The target is a DUF1871 domain-containing protein from Paenibacillus, with the sequence: MDKNLNEIKEIINEWNPIKIEPLLDDEYTVEVQLINDYLQKHEDITFSDLGEKINDIFDNKFKGYFIKTEESFYIAKKILKTK

The starting design is a 94-residue minibinder, with the sequence: HLSYEERMEFLYELFLEAILEALAEGLSEEEAEELFRERFSGYKGEKVRNFVSRMVKVYEYLKKLKEKGNIEEVFKLLELHAIRFEDYFGELIQ

This is the structural model for those sequences.
Amino acid sequence: MDKNLNEIKEIINEWNPIKIEPLLDDEYTVEVQLINDYLQKHEDITFSDLGEKINDIFDNKFKGYFIKTEESFYIAKKILKTK
Amino acid sequence: HLSYEERMEFLYELFLEAILEALAEGLSEEEAEELFRERFSGYKGEKVRNFVSRMVKVYEYLKKLKEKGNIEEVFKLLELHAIRFEDYFGELIQ
Repeated sequence: MDKNLNEIKEIINEWNPIKIEPLLDDEYTVEVQLINDYLQKHEDITFSDLGEKINDIFDNKFKGYFIKTEESFYIAKKILKTK
Repeated sequence: HLSYEERMEFLYELFLEAILEALAEGLSEEEAEELFRERFSGYKGEKVRNFVSRMVKVYEYLKKLKEKGNIEEVFKLLELHAIRFEDYFGELIQ
């Protein structure tokens, strides 16, 4: 539970999609929580569905600084492998 | 009585003004922390201490960029951090 949040956090921090500097350890806490909440509601989610959700989360928060990307689908694959 | 949006705009402007003032003065980390504590002294509690601590970390990085002459990046990063700080403004308002 908290272990899953930490694994998602590490993946998102390594990705750093808006390239923010300095990157604080708790930078993406809000986005990580939203991703985890979505995973808990959707047990058999595909990487395509999760990747779309990740794109929506970051686009909604950082419009103008984040552009929806195929990288989010790769990130979704990484996240689903840790389940 | 100010609306939530007006309070958020006030905090956004105060945040930007404080950082930009510190950068213009070339303040040390300790001096910047004092400035930020004073500027946000109207907000109380442990939330404000964490808020100021994060401001100082952002300031230290932006100061290094300014010293290297990377002024465009300073403004870009400040805007990105302001977007993130909107979440923290909400914590101060409650």

The site on the target is made largely of loops. One stretch runs from Ile18 to Asp26, mixing hydrophobic and charged side chains, and leads into a helix bearing Glu27. Another presents the aromatic Phe62 and Tyr65 beside the helical Lys61. The binder meets this surface with its third and fourth helices. All structures and effects described here come from computational prediction, not measurement. Each round modifies the best design so far, called the parent sequence.

Round 1 combines K76E and L80Y in the binder's fourth helix. Lys76 has no steady partner, whereas Leu80 rests against target Ile18, Ile20 and Tyr65. Predicted affinity is far lower, and the binder cannot be placed reliably. Tyrosine may be too bulky for this patch, although the charge reversal could contribute.

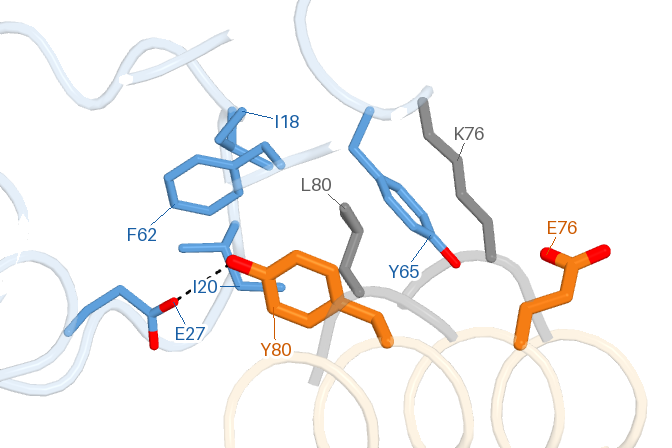
L80Y and K76E near target Ile18, Ile20 and Tyr65, with old side chains in gray, new ones in orange and target residues in blue. Only one of the repeated predictions is pictured each time, with dashes for its possible hydrogen bonds; the description keeps to bonds found in a majority of the models.

Round 2 makes the replacement Y61M in the third helix, where the binder's tyrosine lies against target Glu21 and Pro22. The result is a large predicted loss, with no convincing complex. Aromatic rings stack well on proline, and flexible methionine probably cannot reproduce that fit.

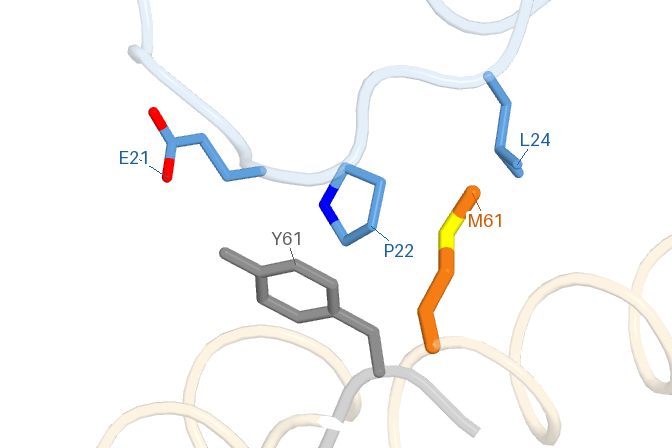
Y61M beside target Glu21, Pro22 and Leu24.

In round 3, R54I and D87E alter the binder's salt bridges to target Asp26 and Lys61, respectively. The variant is a much poorer predicted binder, and its placement is uncertain. Either the lost positive charge or the longer acid could be responsible.

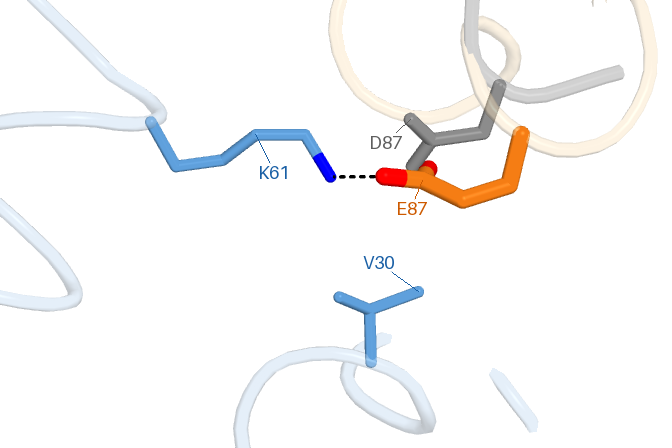
D87E near target Val30 and Lys61.

Round 4 tests R84L. This fourth-helix arginine pairs with target Glu27 and Glu31 but lies near the like-charged Lys61. The replacement is predicted to be neutral and is not retained. Leucine touches target Ile20, Glu27 and Phe62, so hydrophobic contact and reduced repulsion may offset the lost salt bridges.

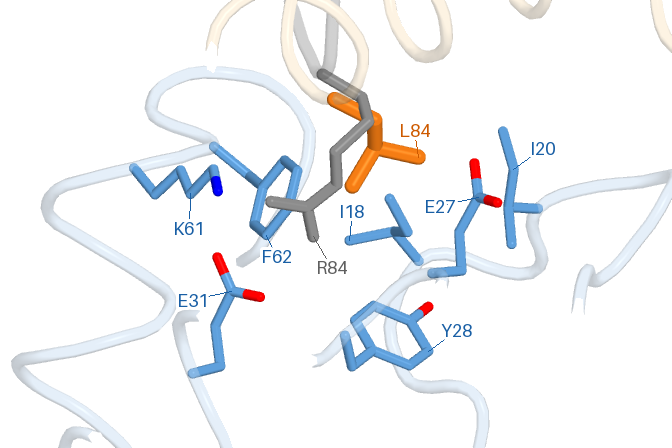
R84L among target Ile20, Glu27, Glu31, Lys61 and Phe62.

Round 5 introduces D87H, removing the acid paired with target Lys61. The design is expected to be a much weaker binder, and no reliable arrangement emerges. In this parent sequence, the salt bridge appears to matter.

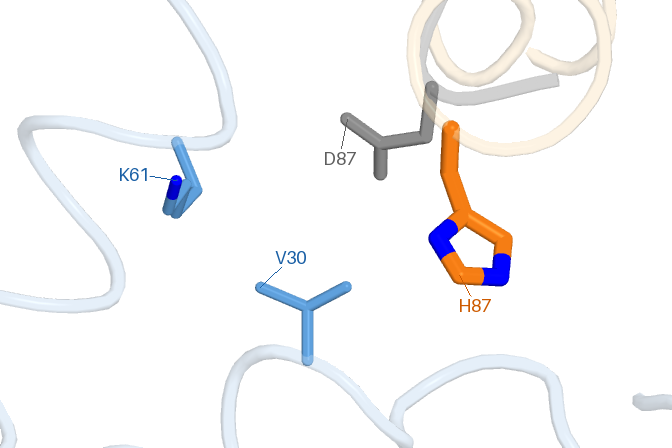
D87H near target Val30 and Lys61.

Round 6 pairs A22S, at a first-helix position without steady target contact, with R54K, at the third-helix partner of target Asp26. Predicted affinity is lower. Lysine keeps the salt bridge and also touches target Leu24, while serine remains unengaged, so the contacts do not explain the loss.

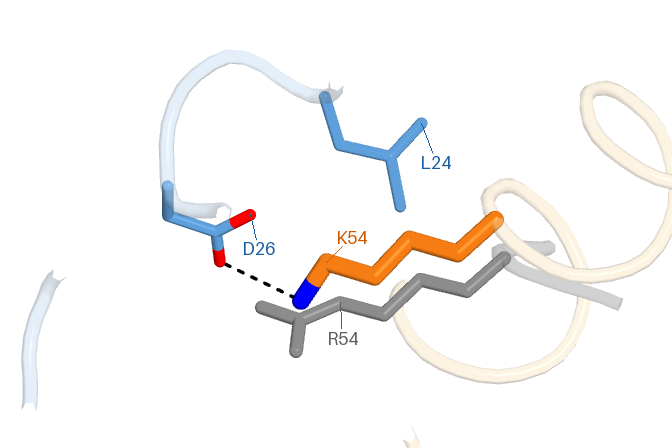
R54K beside target Leu24 and Asp26.

In round 7, Y61F changes the ring against target Glu21 and Pro22, and I83A shortens a fourth-helix side chain that touches target Phe62 and Tyr65. The pair is predicted to be deleterious. Phenylalanine preserves the ring's contacts, but alanine no longer reaches the target. Lost packing is a plausible cause, though the missing hydroxyl may also count.

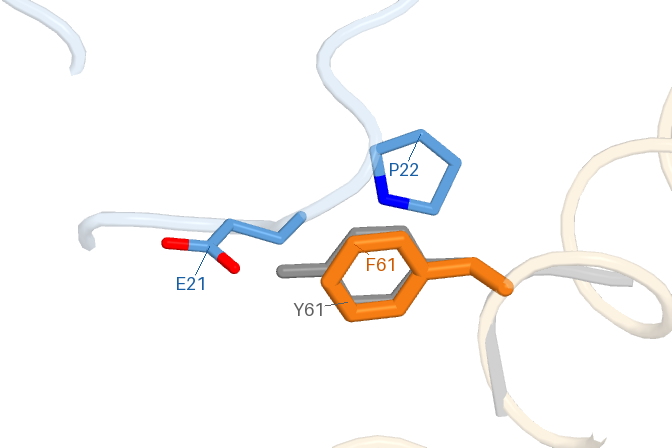
Y61F beside target Glu21 and Pro22.

Round 8 applies L80P to the leucine that meets target Ile18, Ile20 and Tyr65. A large predicted loss follows, leaving the complex ill defined. Proline lacks a backbone amide hydrogen and probably distorts the fourth helix.

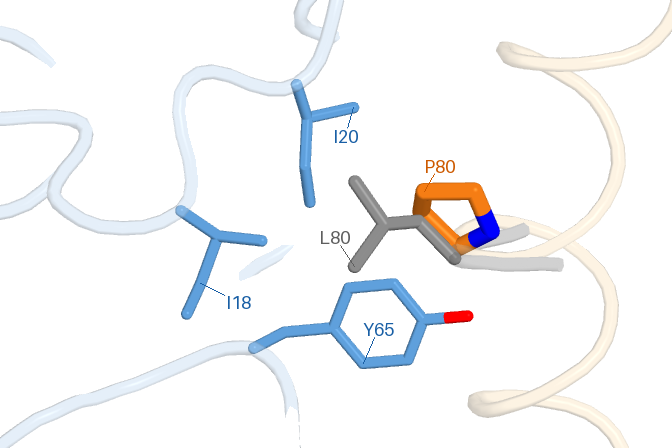
L80P near target Ile18, Ile20 and Tyr65.

Round 9 combines Y61K, at the ring facing target Glu21 and Pro22, with D87M, at the acid facing target Lys61. Predicted affinity is far lower, with no dependable binding geometry. Losing ring packing and a salt bridge together may loosen both contacting helices.

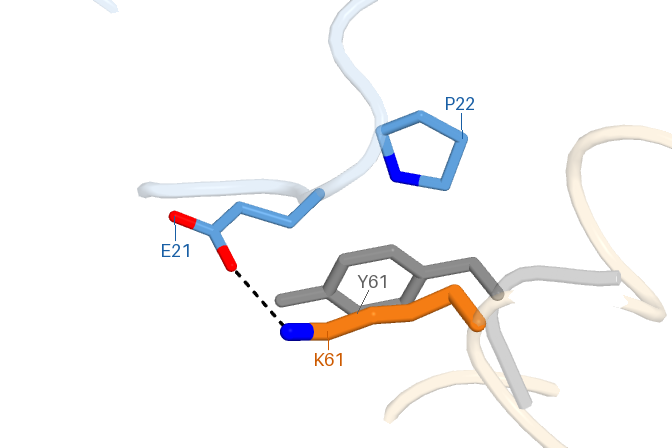
Y61K beside target Glu21 and Pro22.

In round 10, R54L replaces the partner of target Asp26, and I83A trims the side chain against target Phe62 and Tyr65. This is a much poorer predicted binder that finds no clear position. Both polar and hydrophobic support are presumably weakened.

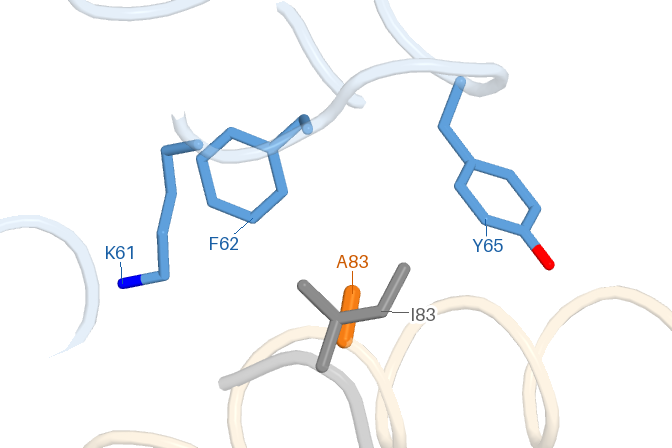
I83A near target Lys61, Phe62 and Tyr65.

Round 11 tests L80F alone, again at the contact with target Ile18, Ile20 and Tyr65. It is predicted to be strongly deleterious, and the docking becomes uncertain. Since phenylalanine is also hydrophobic, the patch seems to select for size and shape.

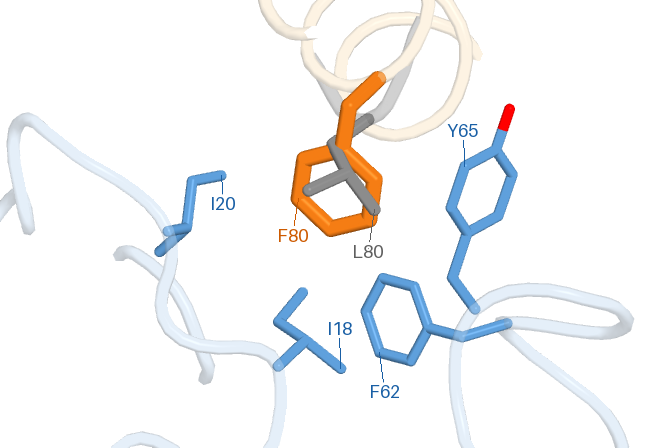
L80F among target Ile18, Ile20, Phe62 and Tyr65.

Round 12 joins Y61A, which removes the ring against target Glu21 and Pro22, to L80N, which puts an amide where leucine meets target Ile18, Ile20 and Tyr65. The predicted loss is large, and no credible complex forms. Both replacements probably sacrifice nonpolar packing.

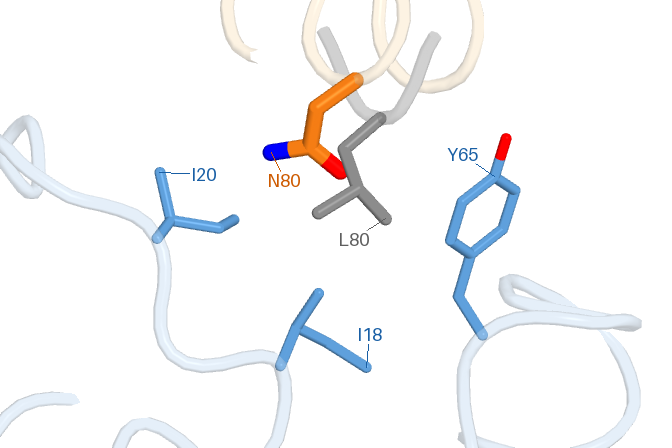
L80N near target Ile18, Ile20 and Tyr65.

Round 13 makes Y61S, opposite target Glu21 and Pro22, and I83D, opposite target Phe62 and Tyr65. The variant is expected to be a far weaker binder, and its orientation is unresolved. Serine is likely too small to stand in for a ring, and aspartate is costly to bury against aromatics.

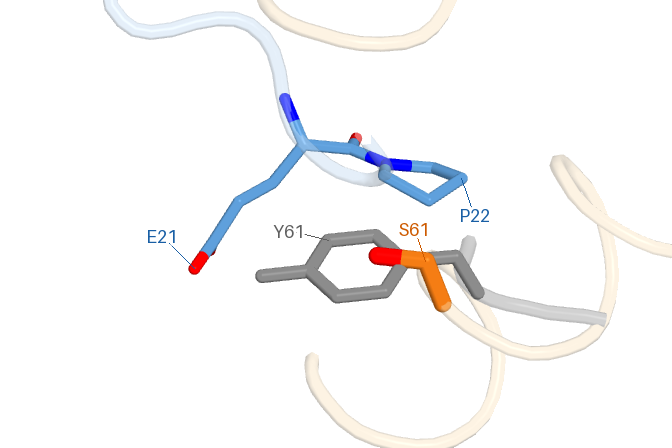
Y61S beside target Glu21 and Pro22.

Round 14 introduces L77Q at a fourth-helix leucine that touches target Glu21. Predicted affinity is much higher, and the variant becomes the parent sequence. Glutamine hydrogen bonds to the backbone of target Lys19 and Glu21 while lying against Ile20 and Glu21. Loops often leave backbone groups exposed, and the gain probably comes from an amide satisfying them as leucine cannot.

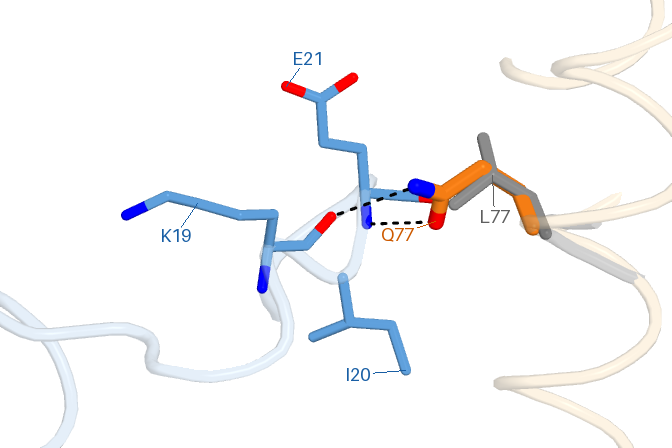
L77Q beside target Lys19, Ile20 and Glu21.

In round 15, Q77H replaces that backbone-binding glutamine, and E79I replaces a glutamate hydrogen bonded to target Tyr65. The outcome is a large predicted loss. Histidine keeps the bond to target Glu21 but not to Lys19, and isoleucine touches Tyr65 without bonding to it. Either missing hydrogen bond could contribute.

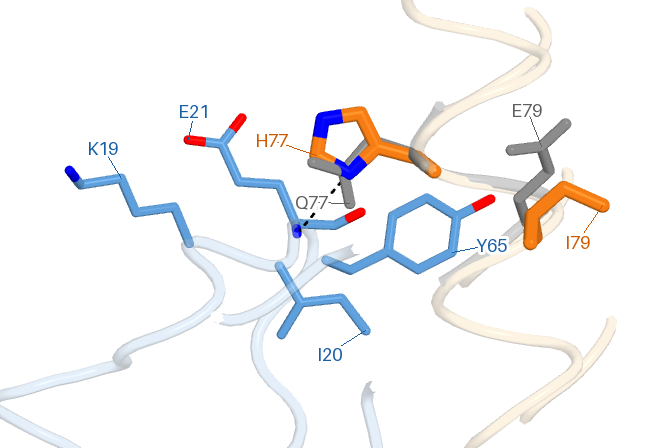
Q77H and E79I with target Lys19, Ile20, Glu21 and Tyr65.

Round 16 combines R84S and D87H, replacing the arginine paired with target Glu27 and Glu31 and the aspartate paired with target Lys61. The design is a far better predicted binder, and both replacements are carried forward. Serine hydrogen bonds to target Glu27 and touches Phe62, histidine meets target Thr29, and the binder's His81 gains a backbone hydrogen bond to target Pro22.

D87H alone is strongly deleterious in the round 5 prediction, so context evidently matters. Removing the bulky arginine may let the helix settle differently, but R84S is not tested alone, and the binder now also carries Gln77.

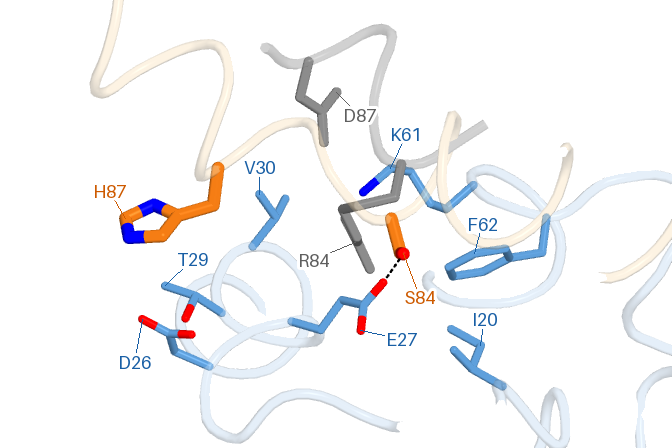
R84S and D87H among target Glu27, Thr29, Lys61 and Phe62.

Round 17 makes K76L, at a lysine that now touches target Tyr65, and S84N, at the serine against target Glu27 and Phe62. Predicted affinity is far lower. Leucine keeps its neighbor and asparagine adds hydrogen bonds, but binder Phe85 loses target Leu24 and Glu27, and binder Glu86 loses target Val30. The new side chains may shift the helix at the expense of packing farther along it.

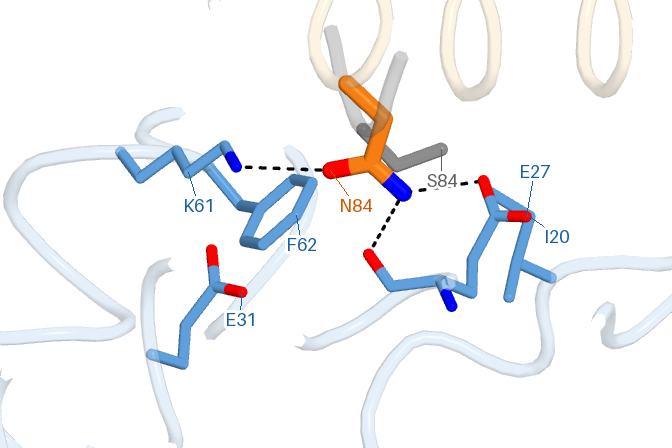
S84N among target Glu27, Lys61 and Phe62.

Round 18 reverses a third-helix charge with K57E, where the lysine leans on target Leu24. The replacement is predicted to be neutral, and the parent sequence stands. Glutamate maintains that contact, suggesting that it does not depend on charge. Binder Arg54 loses its salt bridge to target Asp26 at no evident net cost.

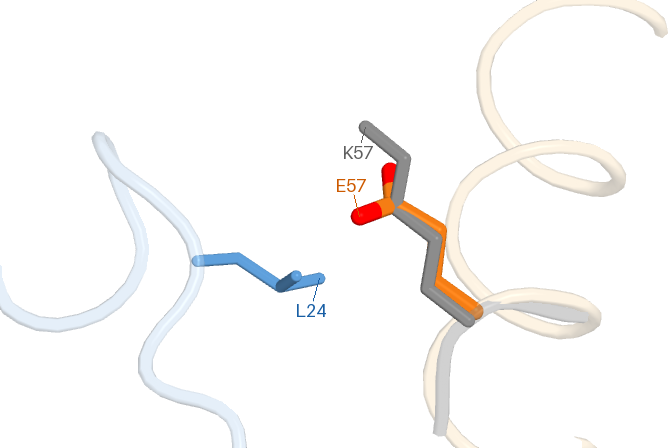
K57E beside target Leu24.

Round 19 applies I83E to the isoleucine resting on target Lys61, Phe62 and Tyr65. The variant is expected to be a much weaker binder. Of these partners, glutamate retains only Tyr65, which suggests that the spot needs hydrophobic bulk despite the nearby positive charge.

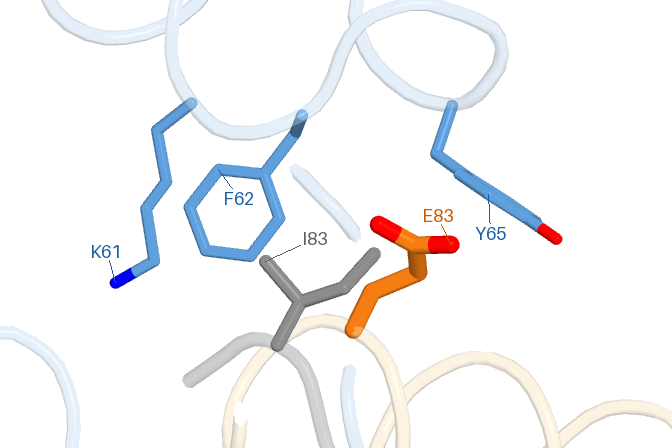
I83E near target Lys61, Phe62 and Tyr65.

The best design overall carries L77Q, R84S and D87H, and its predicted affinity is far higher than that of the starting design. Its sequence is: HLSYEERMEFLYELFLEAILEALAEGLSEEEAEELFRERFSGYKGEKVRNFVSRMVKVYEYLKKLKEKGNIEEVFKQLELHAISFEHYFGELIQ

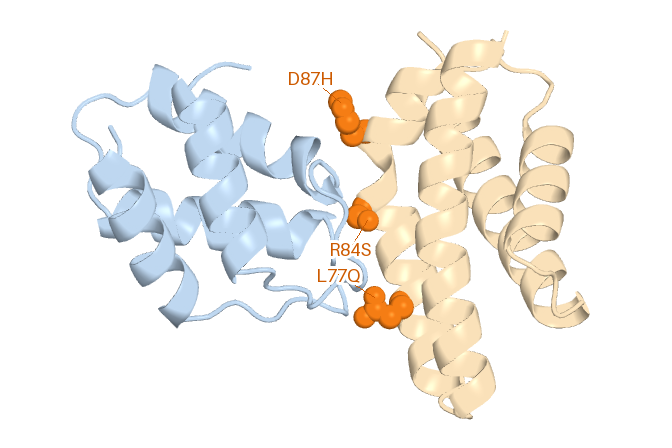
The final complex, with the target in pale blue, the binder in pale orange and the side chains from L77Q, R84S and D87H as orange spheres.

The predictions favor a binder whose fourth helix combines closely fitted hydrophobic side chains with hydrogen bonds to the target's loop backbone. Binder Leu80 and Ile83 supply aliphatic bulk against target Ile18, Phe62 and Tyr65, while binder Gln77 and His81 engage the target backbone from Lys19 to Pro22. Of these, only Gln77 is tied to a predicted gain in isolation. A small, polar Ser84 facing target Glu27 is favored in combination with His87. Binder Glu79, Phe85, Glu86 and Tyr88 extend the modelled interface, although their individual contributions are untested. On the third helix, the predictions favor keeping the Tyr61 ring against target Pro22 and, less certainly, Arg54 near target Asp26, while position 57 tolerates either charge.

They disfavor aromatic residues or proline at binder position 80, loss of the ring at 61, and an acid or probably a very short side chain at 83. Removing Asp87 is also disfavored when the rest of the starting design is left unchanged.